A nanobody against an SH3 domain-containing protein from Nonomuraea

The starting design is a nanobody that sits against a largely acidic, loop-rich patch of an SH3 domain-containing protein from Nonomuraea, using its three binding loops (CDRs) and part of its framework. Structures and binding changes alike come from a computational model, not from measurement.

Target: MNTFSNRVLTGAALLAALAGLAAARYRYDFRSPEVVIWSEPRNGATPAGTGSPGDGFDSDRSEEHETFRCDDLFDSSLWHHGTDATTGTVGWVPACYLDDPD

Starting design: QVQLQESGGGVVGPGGSLRLACAFSGRTDSLDAMAWFRQTPGEERDFVAAIQARGGFTSYGDFVEGRFTITRDNAKNTVNLQMNFLKPEDTADYYCAARLRGYGPLGPLYWGQGTQVTVSS

This is the structural model for those sequences.
């Protein structure tokens, strides 16, 4: 559990928070098995690895990029950059593959 | 495993609005996603909208064009479809559907019985 709050902090946070005010980390998980973690946020990029439910995915930023179709119900132009918390794989995952843990 | 019941269908004029509701019961704590589809006789079901059961991510069929909004109320175990600016081509049977967690994108959908929406001039 190394994720800070999603807030940009001034003066009230740990020293590291002031240095990193532009970034917040949030732990997601993968919604389905063997989700590709992409090296770039686009269709047809080189895969960096895969993630599965239970791994955790520590998002450090999100960006709008090419729309990716996750399945028959969801697509997303929002992509998260982050790290699979189990394997250490770093890369991009379309938001529709990520579960908000609540 | 999970039971679904739609309500709120009816007859409206073009440009009108309707709000559909779908009530879930049974294993509602295992839901991954809830959705609306529609169907006209002799055709396959068309995707209308979906919402993830956890978080707020939504998706819409292209024909929706910003006119419909899917929302959920976890306290009531319902999902709603607000339909605005209705057109005659929106006439169809509307079905809610649910997917359970853990089965991936090929997991089974559970279906409701349908509620008819008719848009007539």
């Amino acid at each position: 559990m190394n994720t800070f709050s999603n807030r940009v902090l001034t003066g009230a946070a740990l020293l590291a928070a002031l240095a990193g005010l532009a970034a917040a980390r949030y732990r997601y998980d993968f919604r389905s098995p063997e989700v590709v973690i992409w090296s770039e946020p686009r269709n047809g990029a080189t895969p960096a690895g895969t993630g599965s439910p239970g791994d955790g995915f520590d998002s450090d930023r999100s960006e709008e990029h090419e729309t990716f179709r996750c399945d028959d119900l969801f697509d997303s132009s929002l992509w998260h950059h982050g790290t699979d918390a189990t394997t250490g794989t770093v890369g991009w995952v379309p938001a529709c593959y990520l579960d908000d843990p609540d | 495993q999970v039971q679904l019941q739609e309500s709120g269908g009816g007859v409206v004029g073009p440009g009108g609005s309707l709000r559909l509701a779908c009530a879930f019961s049974g294993r509602t704590d295992s839901l991954d996603a809830m959705a609306w589809f529609r169907q006209t006789p002799g055709e396959e079901r068309d995707f209308v909208a979906a919402i993830q059961a956890r978080g707020g991510f939504t998706s819409y069929g292209d024909f929706v064009e910003g006119r419909f909004t899917i929302t959920r109320d976890n306290a009531k175990n319902t999902v709603n479809l607000q339909m605005n600016f209705l057109k005659p081509e929106d006439t169809a049977d509307y079905y809610c559907a649910a997917r359970l967690r853990g089965y991936g994108p090929l997991g089974p959908l559970y279906w409701g019985q349908g509620t008819q929406v008719t848009v007539s001039s």

Numbering runs sequentially along each chain. The binder's Phe37, Phe47 and Arg99 enclose the target's Leu73, while Ala33, Ala50, Gln52, Phe57 and Ser59 surround its Phe74. Salt bridges join binder Asp32, Arg54 and Arg99 to target Arg31, Asp102 and Asp71, respectively. Every substitution is made in the binder's running best, initially this design.

The first round puts valine in place of Ala33 in CDR1 and glycine in place of Arg54 in CDR2, and is predicted to weaken binding greatly. No reliable pose emerges. Valine may crowd the target's Phe74, and glycine cannot pair with its Asp102.

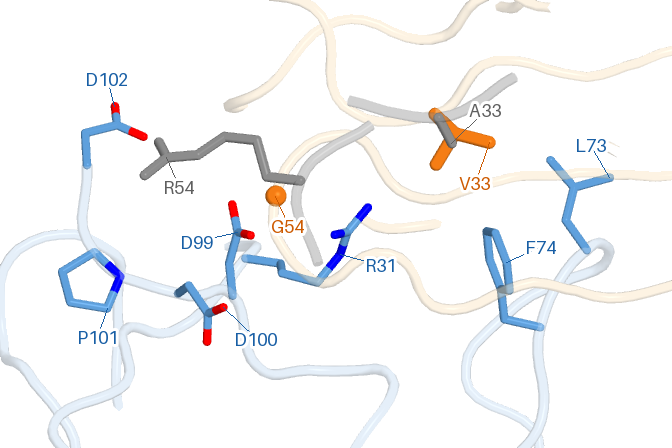
Positions 33 and 54 near target Phe74 and Asp102, with old side chains gray, new ones orange and target residues blue. In every panel, a dashed line is a polar contact in that particular model; a bond that most other predictions lack is treated as absent in the text.

With phenylalanine in place of Ala50 and leucine in place of Ile51, both in CDR2, the design is expected to be a much weaker binder. Ala50 lies against target Phe74, which Ile51 only grazes. The variant cannot be placed reliably, perhaps because a second ring does not fit.

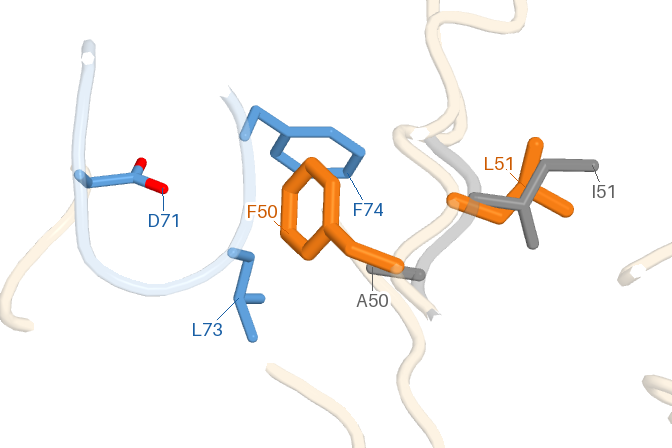
Phe50 and Leu51, overlaid on the earlier pose, near target Leu73 and Phe74.

Lysine in place of Arg99 in CDR3 is predicted to be tolerated, without gain, so arginine stays. Lysine keeps the contact with target Leu73 and moves the salt bridge from Asp71 to Asp72. Either long, positive side chain seems to suit this spot.

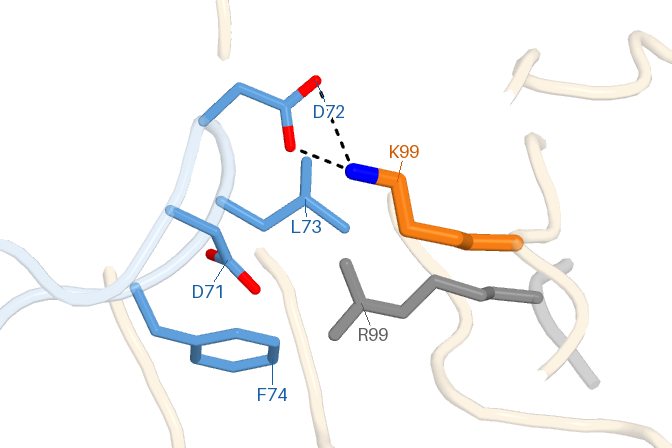
Lysine at 99 near target Asp71, Asp72 and Leu73.

Tyrosine in place of Ser59 in CDR2 is predicted to be severely damaging. Serine touches target Phe74 and hydrogen-bonds to the Leu73 backbone. Tyrosine yields no dependable pose and is probably too large for that approach.

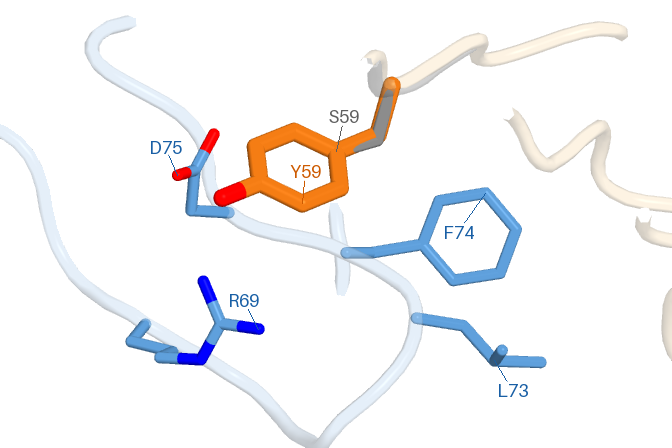
Tyr59, overlaid on the earlier pose, near target Leu73 and Phe74.

Next come valine in place of Phe57 in CDR2 and serine in place of Arg99, a pair predicted to bind far more weakly. Phe57 spans target Phe74, Asp75, Ser76, Ala95 and Cys96. The new pose is uncertain, but valine would cover less surface and serine offers Asp71 no charge.

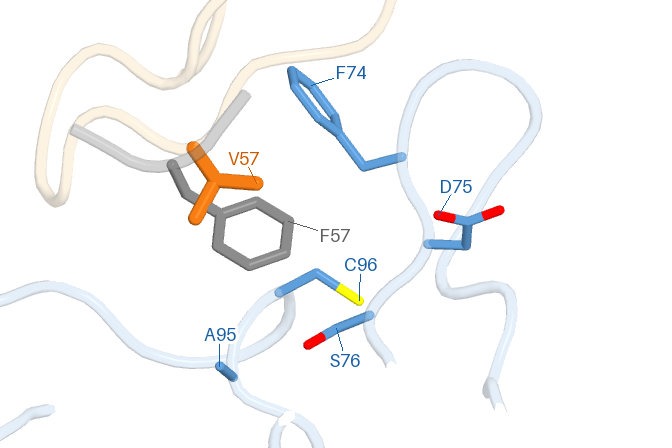
Valine at 57 near target Phe74, Ala95 and Cys96.

Asparagine in place of Gln52 in CDR2 makes the design less likely to bind, by the model. Glutamine hydrogen-bonds to target Arg31 and rests against Phe74. Asparagine, one carbon shorter, may fall short of them, though its pose is unresolved.

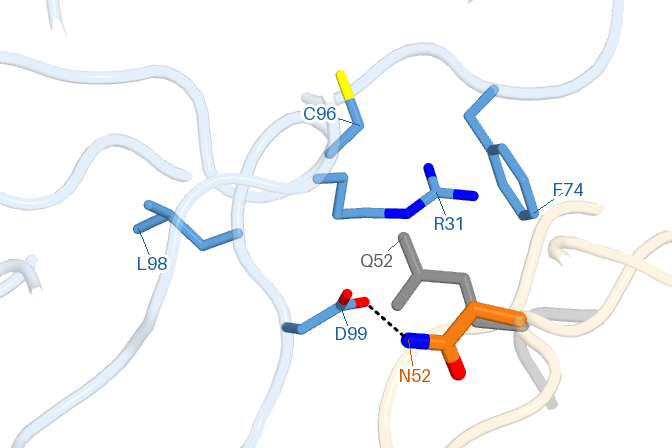
Asparagine at 52 near target Arg31 and Phe74.

Leucine in place of Arg54, with phenylalanine in place of neighbouring Gly55, is predicted to weaken binding sharply. No trustworthy pose results. Both substitutions would bring hydrophobic groups toward the target's Asp100 and Asp102, a plausible mismatch.

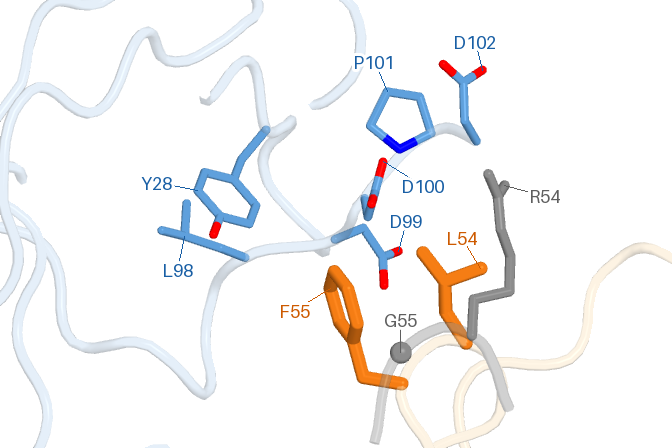
Leu54 and Phe55 near target Asp99, Asp100 and Asp102.

Threonine in place of Asp32 in CDR1, together with glycine in place of Arg54, is expected to give a weaker binder. The pair removes the charges that meet target Arg31 and Asp102, and leaves the pose in doubt.

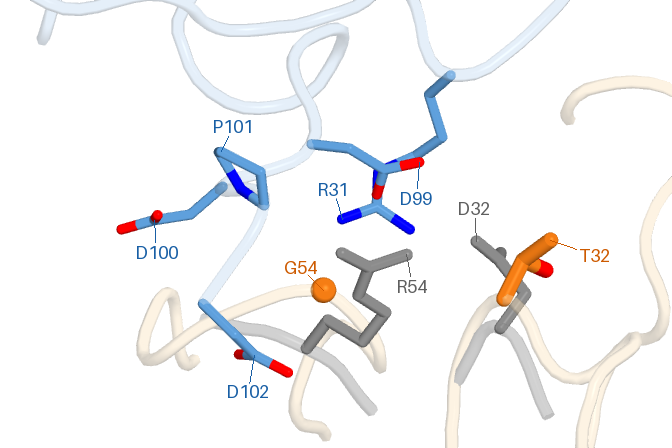
Thr32 and Gly54 near target Arg31 and Asp102.

Glycine in place of Arg54, alone, leaves predicted binding about unchanged and is not kept. The bridge to target Asp102 gives way to glancing contacts with Arg31, Asp99 and Asp100. That bridge thus seems dispensable, which casts suspicion on Val33 and Thr32 in the earlier pairs.

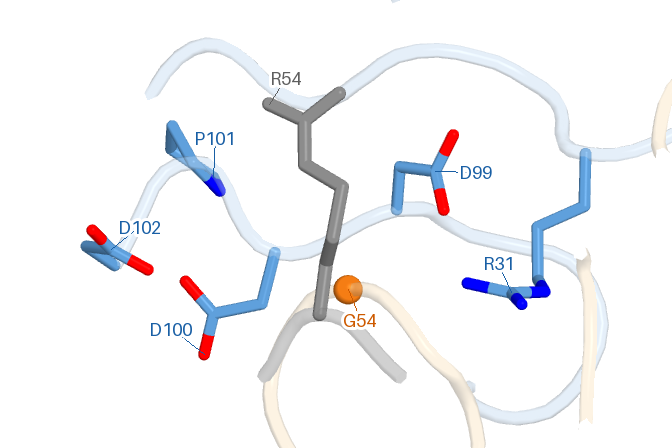
Glycine at 54 near target Arg31, Asp99 and Asp102.

The next round puts arginine in place of Gln52, threonine in place of Ser59 and, in CDR3, lysine in place of Leu106. This design is predicted to bind far more tightly and becomes the running best. Arg52 still lies against target Phe74 and Arg31, despite the latter's like charge, and gains a salt bridge to Asp99. Thr59 keeps the Phe74 contact but hydrogen-bonds to the backbone of Asp75 instead of Leu73. Lys106 brushes target Asp72, where leucine had no steady contact. Binder Asp32 loses its bridge, and Phe57 its contact with Asp75. Added positive charge plausibly suits this acidic surface, but no single substitution can be credited.

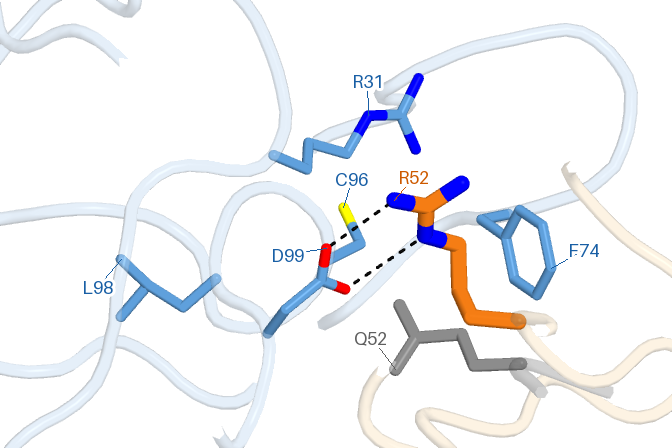
Arginine at 52 near target Arg31, Phe74 and Asp99.

Tyrosine in place of Asp32, asparagine in place of Arg52 and methionine in place of Phe57 are together predicted to be very damaging. The model finds no settled pose. Asp32 has no steady contact to lose, so likelier causes are tyrosine's bulk, the missing bridge to target Asp99 or the missing ring beside Phe74.

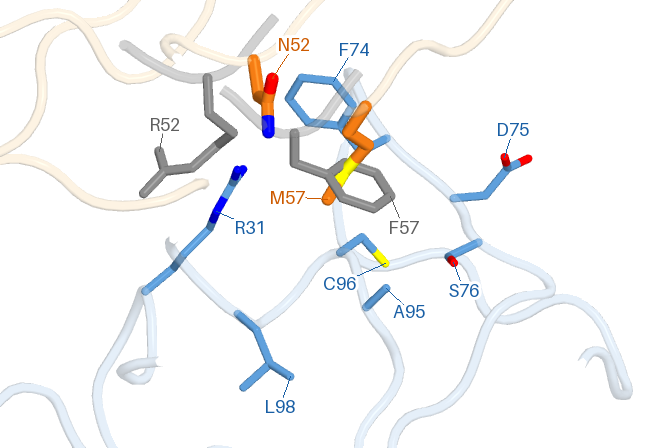
Asn52 and Met57 near target Arg31, Phe74 and Cys96.

With asparagine in place of Gly55 and histidine in place of Arg99, the design is much less likely to bind, by the model. Its placement is unreliable. Histidine, shorter and mostly neutral, may serve target Asp71 and Leu73 poorly, while asparagine adds bulk near Asp99 and Asp100.

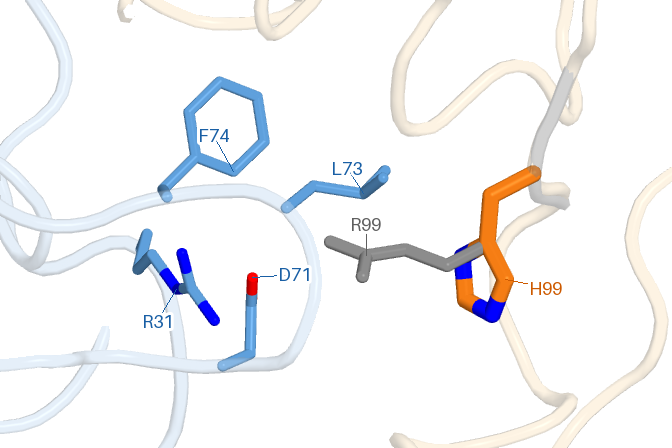
His99, overlaid on the earlier pose, near target Asp71 and Leu73.

Glycine in place of Leu109 in CDR3 is predicted to weaken binding. A faint contact with target Leu73 disappears. Binder Arg52 trades its Asp99 bridge for a hydrogen bond to the Cys96 backbone, and Pro105 gains a backbone hydrogen bond with target Asp72. These distant shifts suggest that leucine helps hold the binder in position.

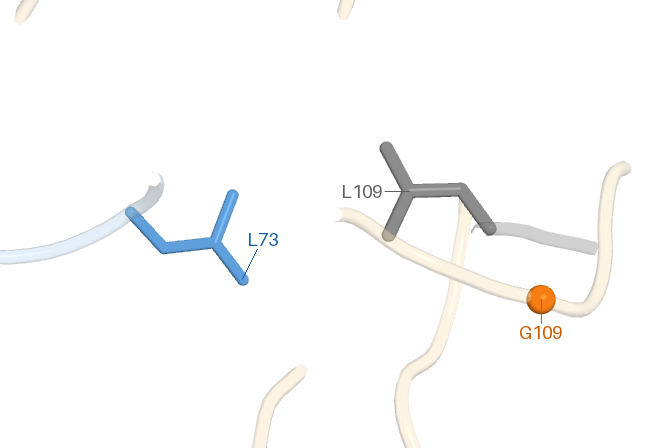
Glycine at 109 near target Leu73.

Valine in place of Ala50, arginine in place of Gly55 and methionine in place of Phe57 are expected to make a far weaker binder. No credible pose appears. Although arginine might complement the target's nearby aspartates, valine may crowd Phe74 and methionine lacks the broad face of Phe57.

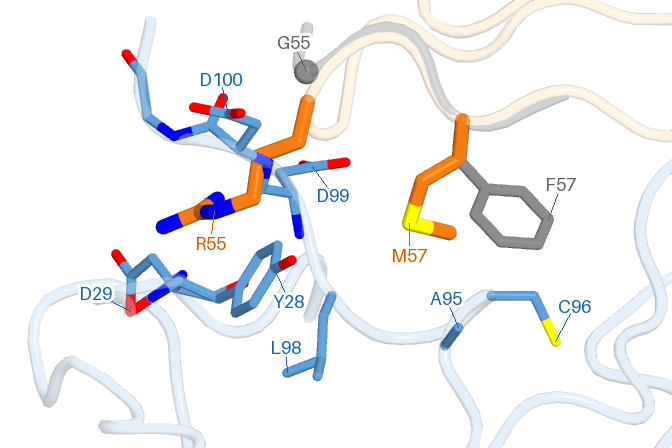
Arg55 and Met57, overlaid on the earlier pose, near target Cys96, Asp99 and Asp100.

Serine in place of Ala33 is predicted to strengthen binding and is carried forward. Barely larger than alanine, it keeps the contact with target Phe74. Binder Asp32 regains its bridge to Arg31, Ala35 meets Leu73 and Arg54 meets Asp99, while Arg99 leaves Leu73. The benefit may lie in this resettling, since the hydroxyl shows no hydrogen bond to the target.

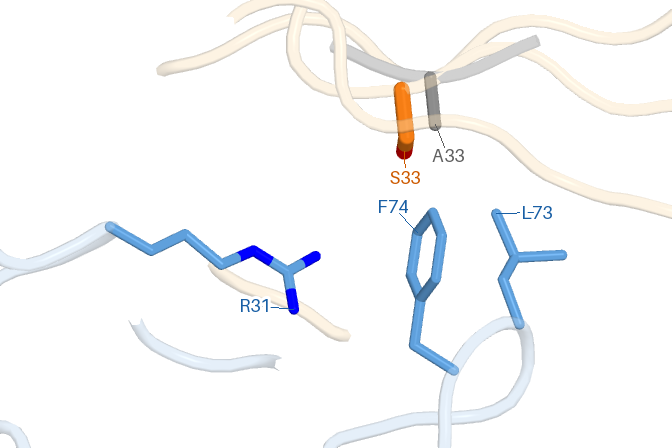
Serine at 33 near target Arg31, Leu73 and Phe74.

Serines in place of Asp29 and Ala35, both in CDR1, are predicted to be advantageous, and both are kept. Position 29 has no steady contact before or after, and Ser35 only skims target Leu73, which alanine touched more fully. Binder Arg99 returns to Leu73 and moves away from the like-charged Arg31, but loses its Asp71 bridge, and Asp32 loses its own. The contacts do not clearly explain the gain, though shedding a negative charge may help against an acidic target.

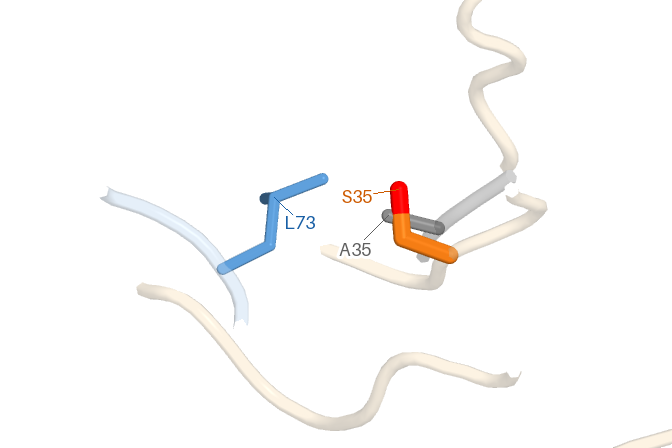
Serine at 35 near target Leu73.

Glycine in place of Ser33 is predicted to bind much more weakly. Contact with target Phe74 nearly vanishes, and gains elsewhere (Ser35 and Ala50 against Leu73, Asp32 bridging to Arg31) do not compensate. Position 33 apparently needs a small side chain to support the ring.

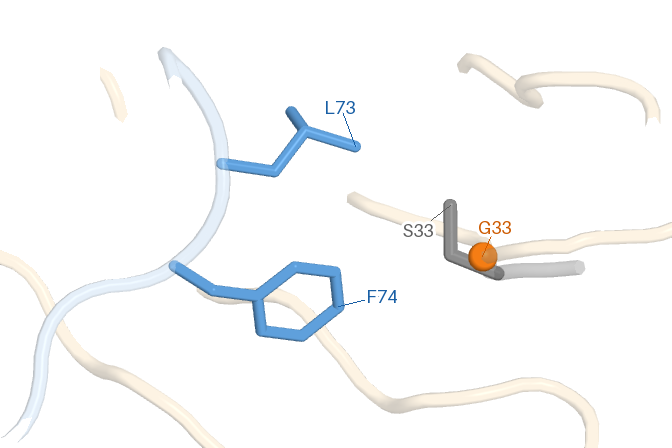
Glycine at 33 near target Leu73 and Phe74.

The best design overall therefore carries Ser29, Ser33, Ser35, Arg52, Thr59 and Lys106. Its interface is modelled with confidence, and it is predicted to bind far more tightly than the start.

Final design: QVQLQESGGGVVGPGGSLRLACAFSGRTSSLDSMSWFRQTPGEERDFVAAIRARGGFTTYGDFVEGRFTITRDNAKNTVNLQMNFLKPEDTADYYCAARLRGYGPKGPLYWGQGTQVTVSS

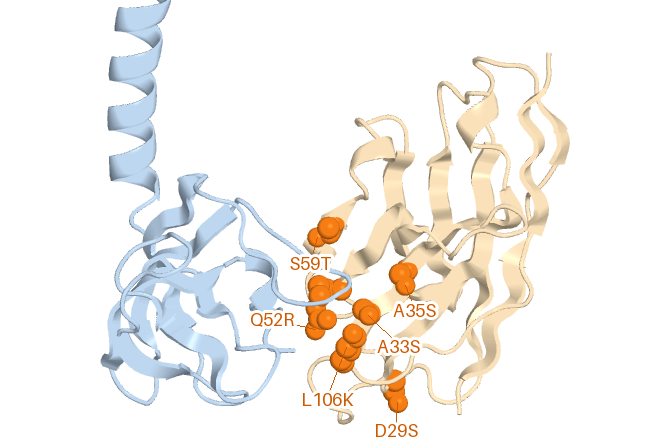
The final complex, target pale blue and binder pale orange, with side chains that differ from the start as orange spheres.

Against this target, the predictions favor a close fit around its Leu73 and Phe74. The binder's Phe37 and Phe47, never varied, supply aromatic faces for Leu73, with Leu109 worth keeping nearby. Around Phe74, the preference is for small residues at 33 (serine over alanine) and 59 (threonine or serine), with Ala50 and the broad ring of Phe57 retained. Long, positive side chains suit the acidic rim: arginine at 52 for target Asp99, and arginine or lysine at 99 for Asp71 or Asp72. The salt bridges from binder positions 32 and 54 appear dispensable.

The predictions disfavor glycine at 33 or 109, tyrosine at 59 and asparagine at 52, each tested alone. Valine at 33, enlarging Ala50 or Gly55, and replacing Asp32 or Phe57 also look risky, as does serine or histidine at 99, although these were tried only alongside other substitutions.